# Fitting a nanobody to a helical surface of RecX

A surface that mixes exposed leucines and tyrosines with hydroxyl, amide and acidic groups poses a chemical problem: a binder must cover the nonpolar atoms without burying polar ones that have no partner. Here that surface belonged to the regulatory protein RecX from Ligilactobacillus, and the binder was a nanobody (VHH). All structures and outcomes came from comparing computed predictions, not from measurement.

Target sequence: MGIMVKKITSIAAQKKPGRFNIFLDGQYAFPVSENVLIKYRLTKGMELTEDLITALKQADLQAKAYNKALDYLSYQLRTEKEISTYLKKLATPADDIADIIAKLHELNLLDDLAYAKSYVRTSANTTDKGPFVITQKLKQKGVSQALITEALTEFSLEQQVQNAVKIAQKFVAKNSSISFQALKTKLQQRLATKGFSSEVISLVMDELQLTKDEDQQAEALKKQAQKIWRRYQRFDEPERSFKLKQALYRKGFSLTEIESYLQELAE

Starting nanobody: QLQLVESGGGLVQAGGSMRLSCAASGFSDIFSAGWHRQAPGKQRELVAKILGPVTEYDDSVKGRFTISRDNTKNTVYLQMNSLKVEDTAVYYCAALDSSRFPQRLYWGQGTQVTVSS

Predicted complex (target, then binder):
């Protein structure tokens, strides 16, 4: 059982900057980065064991992965999870990933809290997203719940209500042809889907102080009834009228309102 | 409004020095920035970039050019020493807007550098 030792016979620069080819016993063996060359003090005539050759190849792969992580960060801010995921896709060993992430932290190139704060500020100022949607997105990016909670302090309750009121005003303006009950229910559902809390939704409803306009309600019922009546033209009385009543009730109109409308039609 | 404005270009004798400036108005912080150049009839190429404390250079300028950043003035610099005729190009500043998502790279309008023999 002998230890294989090979001698460096030449070190030749590649066309790529900072890359060198190592020749062992007259034959090409492997490439290394300049950092590896300097760190291990590689020179012509140096004897390498099989273990040291393996370590040099591993060090070169880690140096490549580190440079790819730096390039990945050049295009946008990244979370620690995004870097870890990227390096895993490059088949980087787990110990090397940990070393690279530690180095990026040392250089202040990773800061999940700063990332989260930037995302929250942008979302609050330029979108209609509420805190729950923002939280889900940040969780997908690998930001911890503790950091998300801290970052969400950038999105004050006052601003959340202001943003949600704007959504609600647009929704009310666009939905004049549905029942008042359906309007309130659908508005609350829309705000919840946008990621606003029940507390914020309640404050929005209190601020809007929506009230039922009986003339508007009757006109909405009439418009809905006319559409439903045409859809049921294949049915004969009394089935057609009964189906109309059922559909209007499902849309949030009261039986009193429905019966008043139907009575006006018979007259 | 985000804007990058380069300055400091002009005519310089071979072997001379020149400093380019890139004023980044509207940016909150300059995290990633760089200098590119485009010679007549060639594609735009990266010259130098800065990412946090890390700098990178094209081989043709390594040792002669230095990129730096002053966050108090929100400005990126390119110090060019030992200039060669081959360095003649329009030089463009680029910086990453990190204040919104999705993030995007902004470009200046460029400044002409002409190196005479």
């Amino acid at each position: 059982m002998g230890i294989m030792v090979k001698k460096i016979t030449s070190i030749a620069a590649q066309k790529k900057p900072g890359r060198f080819n190592i020749f062992l016993d007259g034959q090409y063996a492997f490439p290394v980065s300049e950092n590896v060359l300097i760190k291990y003090r590689l020179t012509k005539g140096m004897e390498l064991t099989e273990d040291l050759i393996t370590a040099l190849k591993q060090a070169d792969l880690q140096a490549k992965a580190y440079n790819k992580a730096l390039d990945y960060l050049s295009y946008q801010l990244r979370t620690e999870k995004e870097i870890s995921t990227y390096l895993k896709k490059l088949a980087t060993p787990a110990d090397d990933i940990a070393d690279i992430i530690a180095k990026l932290h040392e250089l202040n190139l990773l800061d999940d809290l700063a990332y989260a704060k930037s995302y929250v500020r942008t979302s609050a100022n330029t979108t209609d997203k509420g805190p729950f949607v923002i939280t889900q997105k940040l969780k997908q990016k690998g930001v911890s719940q503790a950091l998300i909670t801290e970052a969400l302090t950038e999105f004050s309750l006052e601003q959340q209500v202001q943003n949600a009121v704007k959504i609600a005003q647009k929704f009310v303006a666009k939905n004049s042809s549905i029942s008042f009950q359906a309007l309130k229910t659908k508005l609350q559902q829309r705000l919840a889907t946008k990621g606003f809390s029940s507390e914020v939704i309640s404050l929005v409803m209190d601020e809007l102080q929506l009230t039922k306009d009986e003339d508007q309600q009757a006109e909405a019922l009439k418009k809905q009834a006319q559409k439903i009546w045409r859809r049921y033209q294949r049915f004969d009385e009394p089935e057609r009228s009964f189906k109309l009543k059922q559909a209007l009730y499902r849309k949030g109109f009261s039986l009193t309102e429905i019966e008043s409308y139907l009575q006006e039609l018979a007259e | 409004q985000l804007q990058l404005v380069e300055s400091g270009g002009g005519l310089v004798q071979a072997g001379g020095s020149m400093r380019l400036s890139c004023a980044a108005s509207g940016f909150s912080d300059i995290f990633s920035a760089g200098w590119h150049r485009q010679a007549p009839g060639k594609q735009r190429e990266l010259v130098a970039k800065i990412l946090g404390p890390v700098t990178e250079y094209d081989d043709s300028v390594k040792g002669r050019f230095t990129i730096s950043r002053d966050n108090t003035k929100n400005t990126v610099y390119l110090q060019m020493n030992s200039l060669k005729v081959e360095d003649t190009a329009v030089y463009y500043c680029a910086a990453l807007d990190s204040s919104r998502f999705p993030q995007r790279l902004y470009w200046g309008q460029g400044t002409q550098v002409t190196v005479s023999s």

Numbering runs sequentially along each chain rather than following an antibody scheme. Initially, the binder's CDR1 and CDR2 loops lay across target Leu70, Leu73, Ser74 and Leu109. CDR3 reached from target Tyr75, Gln76 and Leu77 to a helix bearing Tyr115, Ser118, Tyr119 and Thr122.

## The binding loops and the target's leucines

G52Y, in CDR2, ranked worse than the starting design. The glycine had only grazed target Leu109, and the variant could not be placed reliably. A tyrosine may have been too bulky here, or the loop may have needed glycine's flexibility.

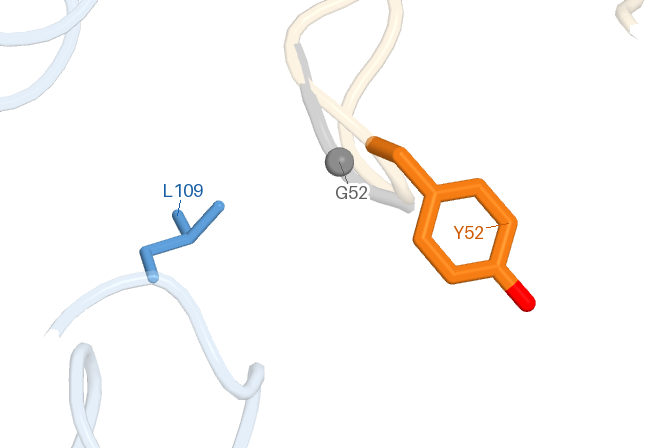
G52Y is overlaid on the earlier pose near target Leu109, with the old side chain gray, the new one orange and the target blue. These views use one predicted model apiece and draw its polar contacts as dashes; the text counts only contacts that most of the models share.

With S32T/K49Q/L51D, in CDR1 and CDR2, the modelled interface deteriorated. Binder Ser32 had hydrogen-bonded to the backbone of target Ser74, Lys49 had formed a salt bridge with target Asp71, and Leu51 had rested among the target's leucines. No dependable pose emerged. Losing a charge pair and placing a carboxylate among leucines were plausible costs, but neither was isolated.

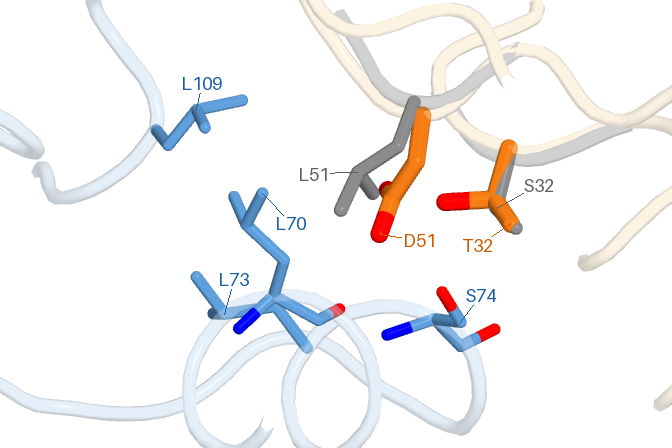
L51D and S32T are overlaid on the earlier pose beside target Leu70, Leu73, Ser74 and Leu109.

F31M/L96W/F101G, in CDR1 and CDR3, ranked worse, so the starting design remained the current lead. Binder Phe31 had covered target Leu77 and Leu109, Leu96 had met target Tyr75 and Gln76, and Phe101 had lain against the target's Tyr115 helix. The variant's placement was uncertain, and no single mutation could be blamed.

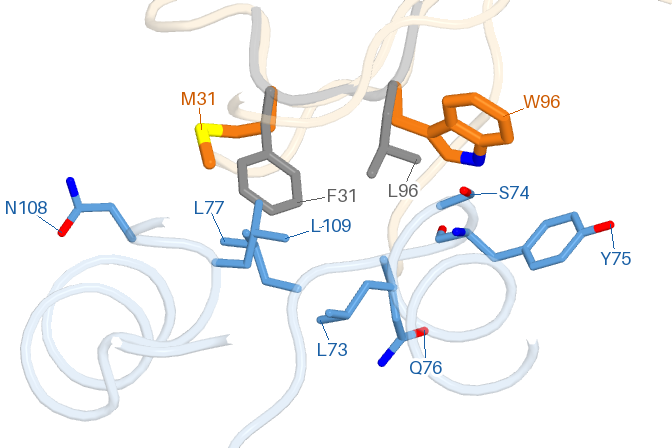
F31M and L96W are overlaid on the earlier pose near target Leu73 through Leu77, Asn108 and Leu109.

## CDR3 and its neighbours, from Tyr75 to Thr122 of RecX

R100I, in CDR3, made the modelled interaction far stronger and became the current lead. Both residues only brushed target Thr122, and binder Val54 lost its contact with target Leu70, so the contacts did not explain the gain.

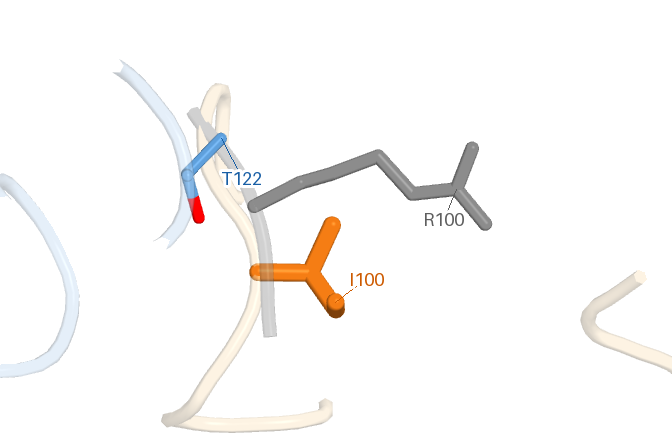
R100I is shown beside target Thr122.

The CDR3 mutation L96V ranked worse. Leucine had reached target Tyr75 and Gln76, whereas the shorter valine reached only Tyr75, and binder Phe31 lost target Leu109. Reduced coverage was a likely cost in this background.

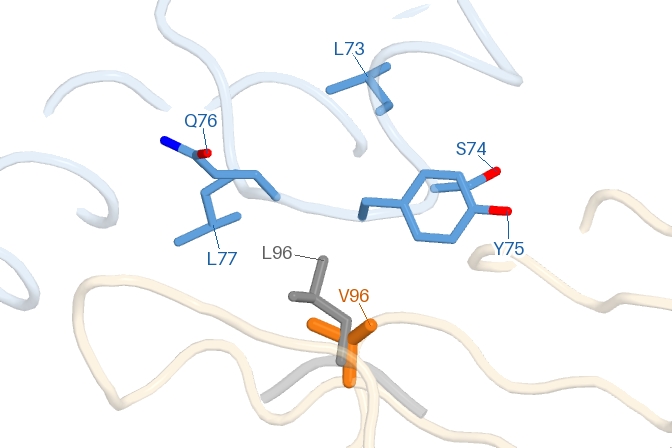
L96V is shown with target Leu73 through Leu77.

The modelled interface deteriorated sharply with L96I/F101H/Q103N, all in CDR3. Binder Ile96 kept target Tyr75 but lost Gln76. Binder His101 held target Thr122 but gave up phenylalanine's contacts with Tyr115, Ser118 and Tyr119. Binder Asn103 lost glutamine's packing against target Gln76 and Leu77, along with its hydrogen bond to the Leu77 backbone. These losses came together, so their shares were unknown.

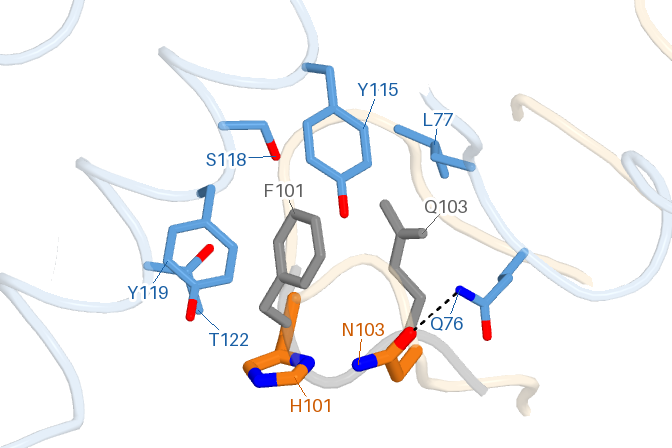
F101H and Q103N are shown with target Gln76, Leu77, Tyr115, Ser118, Tyr119 and Thr122.

L51I/S99A/R104G ranked better, and all three mutations were carried forward. In CDR2, Ile51 stayed against target Leu73 and Leu109 while exchanging Leu70 for Ser74. In CDR3, the backbone hydrogen bond of residue 99 moved from target Thr122 to Ser118, and Gly104 grazed target Tyr75 where arginine had lacked a steady partner. Binder Phe101 gained target Leu77, although binder Ser98 lost its contacts. Binder Glu56 also no longer lay close to target Asp71, possibly easing repulsion between the acids. No one mutation could be credited.

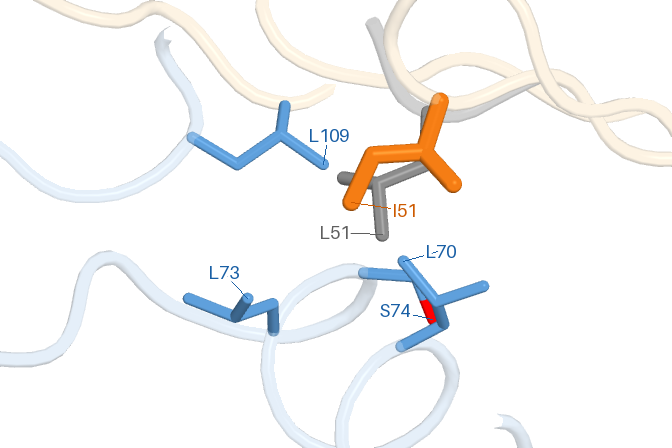
L51I is shown among target Leu70, Leu73, Ser74 and Leu109.

F101H, now made alone, improved the modelled interface and joined the current lead. Phenylalanine had contacted target Leu77 and the Tyr115 helix extensively, whereas histidine scarcely reached target Thr122. Binder Ala99 lost its hydrogen bond, but Ile100 gained target Tyr115 and Ser118, and framework Lys62 met target Pro17. CDR3 apparently rearranged so that isoleucine took over the helix, showing how a residue with many contacts can still be replaceable.

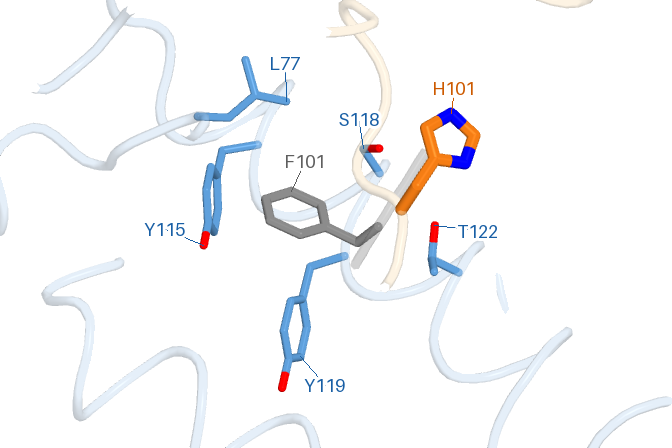
F101H is shown with target Leu77, Tyr115, Ser118, Tyr119 and Thr122.

With I100N, the modelled interaction got weaker. Isoleucine had nestled against target Tyr115, Ser118 and Tyr119, with backbone hydrogen bonds to Ser118 and Thr122. Asparagine kept only the bond to Ser118, and binder Ala99 regained its own. A polar amide probably suited these aromatic rings less well than a hydrocarbon did.

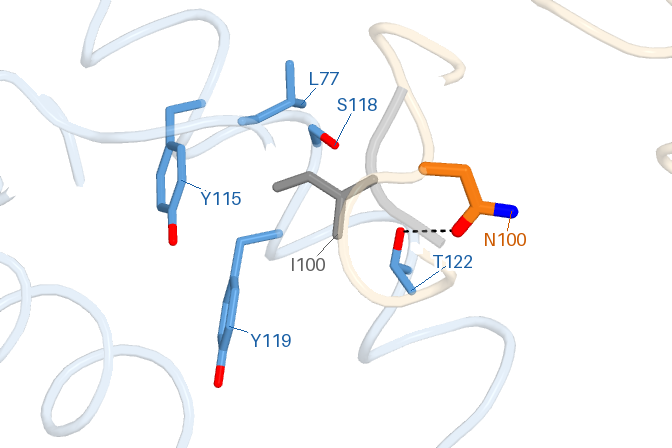
I100N is shown near target Leu77, Tyr115, Ser118, Tyr119 and Thr122.

I100M ranked about the same as the current lead, which kept Ile100. Methionine reproduced isoleucine's packing and backbone hydrogen bonds and also reached target Leu77. Nonpolar character seemed to matter more here than exact shape.

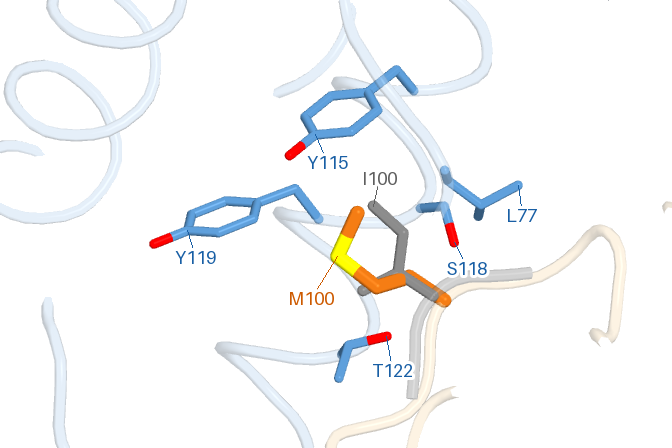
I100M is shown near target Leu77, Tyr115, Ser118, Tyr119 and Thr122.

## Around Leu70, Ser74 and Tyr75 of RecX

S32V, in CDR1, ranked far worse. Valine still touched target Ser74 but, lacking a hydroxyl, lost the hydrogen bond to its backbone. Other contacts shifted too: binder Val54 lost target Leu70, binder Leu96 lost target Tyr75, and binder His101 met the target's Tyr115 helix. The serine's bond probably satisfied a backbone polar group while helping to position the nanobody.

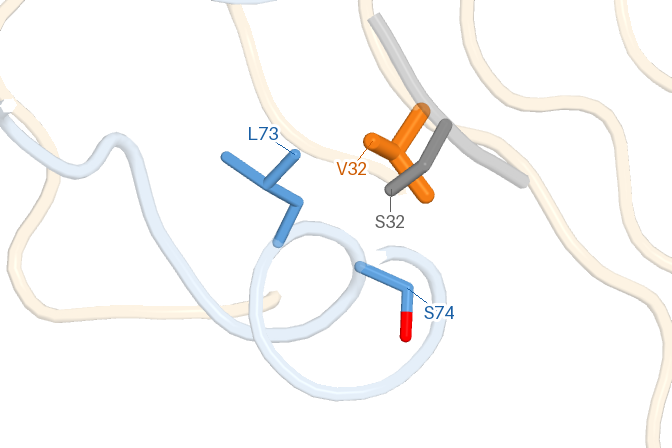
S32V is shown beside target Leu73 and Ser74.

In CDR3, L96Y made the modelled interaction far weaker. Tyrosine retained target Tyr75 and Gln76 but lost Leu77, which leucine reached in this lead. Binder Ile51 lost target Leu70, a contact it had regained, and binder Ile100 lost its hydrogen bond to target Ser118. The large ring may have displaced neighbouring parts of the interface.

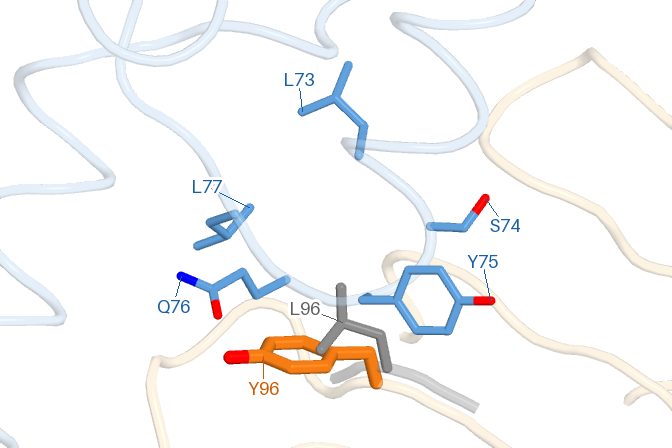
L96Y is shown with target Leu73 through Leu77.

L96V, repeated on the current lead, left the ranking essentially unchanged and was not kept. This time valine held both target Tyr75 and Gln76. It lost target Leu77, but binder Ile100 picked that residue up, which may explain why a previously costly mutation was tolerated. Since tyrosine had touched the same partners as valine, excess bulk seemed the greater risk at this position.

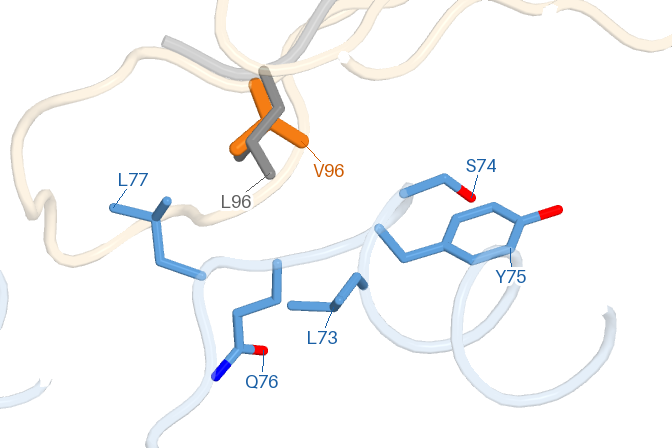
L96V is shown beside target Leu73 through Leu77.

The modelled interface deteriorated with V54Y, in CDR2. Tyrosine kept valine's contact with target Leu70 and added Asn67, while binder Lys49 gained hydrogen bonds to target Ser74 and Tyr75. However, binder Leu96 lost target Tyr75 and Leu77, and binder Ile100 lost target Tyr115. The local gains were apparently outweighed by poorer CDR3 packing.

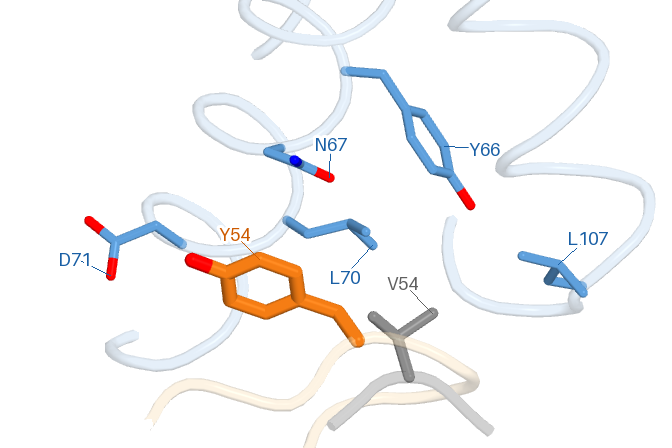
V54Y is shown with target Tyr66, Asn67, Leu70, Asp71 and Leu107.

L105I, in CDR3, ranked level with the current lead and was not adopted. Both isomers rested against target Tyr75, suggesting that either branching pattern could cover the ring.

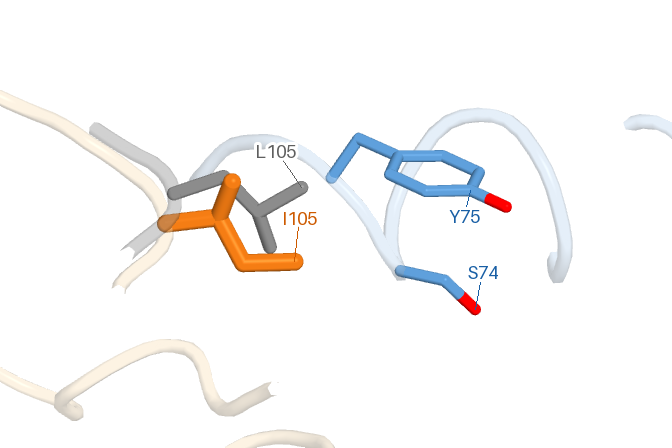
L105I is shown beside target Ser74 and Tyr75.

## The whole interface

The best design carried L51I/S99A/R100I/F101H/R104G. It ranked far better than the start, and its interface was predicted with confidence.

Final nanobody: QLQLVESGGGLVQAGGSMRLSCAASGFSDIFSAGWHRQAPGKQRELVAKIIGPVTEYDDSVKGRFTISRDNTKNTVYLQMNSLKVEDTAVYYCAALDSAIHPQGLYWGQGTQVTVSS

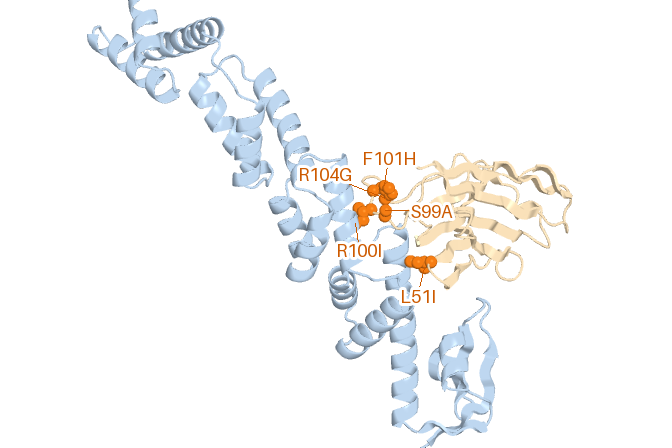
The final complex shows RecX in pale blue and the nanobody in pale orange, with side chains that differ from the start as orange spheres.

The predictions favored nonpolar cover for the target's leucines, supplied by binder Phe31, Ile51, Pro53 and Val54. Beside these, they favored a small hydroxyl side chain at binder position 32, bonded to the backbone of target Ser74. The salt bridge from binder Lys49 to target Asp71 persisted, although it was never tested alone.

In CDR3, they favored a medium aliphatic residue at position 96, most consistently leucine, against target Tyr75, Gln76 and Leu77. Isoleucine or methionine at binder position 100 suited the target's Tyr115 helix, and leucine or isoleucine served at 105. With binder Ile100 and the other retained mutations present, histidine was preferred to phenylalanine at 101. The changes to avoid, according to the predictions, were tyrosine at binder positions 52, 54 or 96, arginine or asparagine at 100, and loss of the hydroxyl at 32.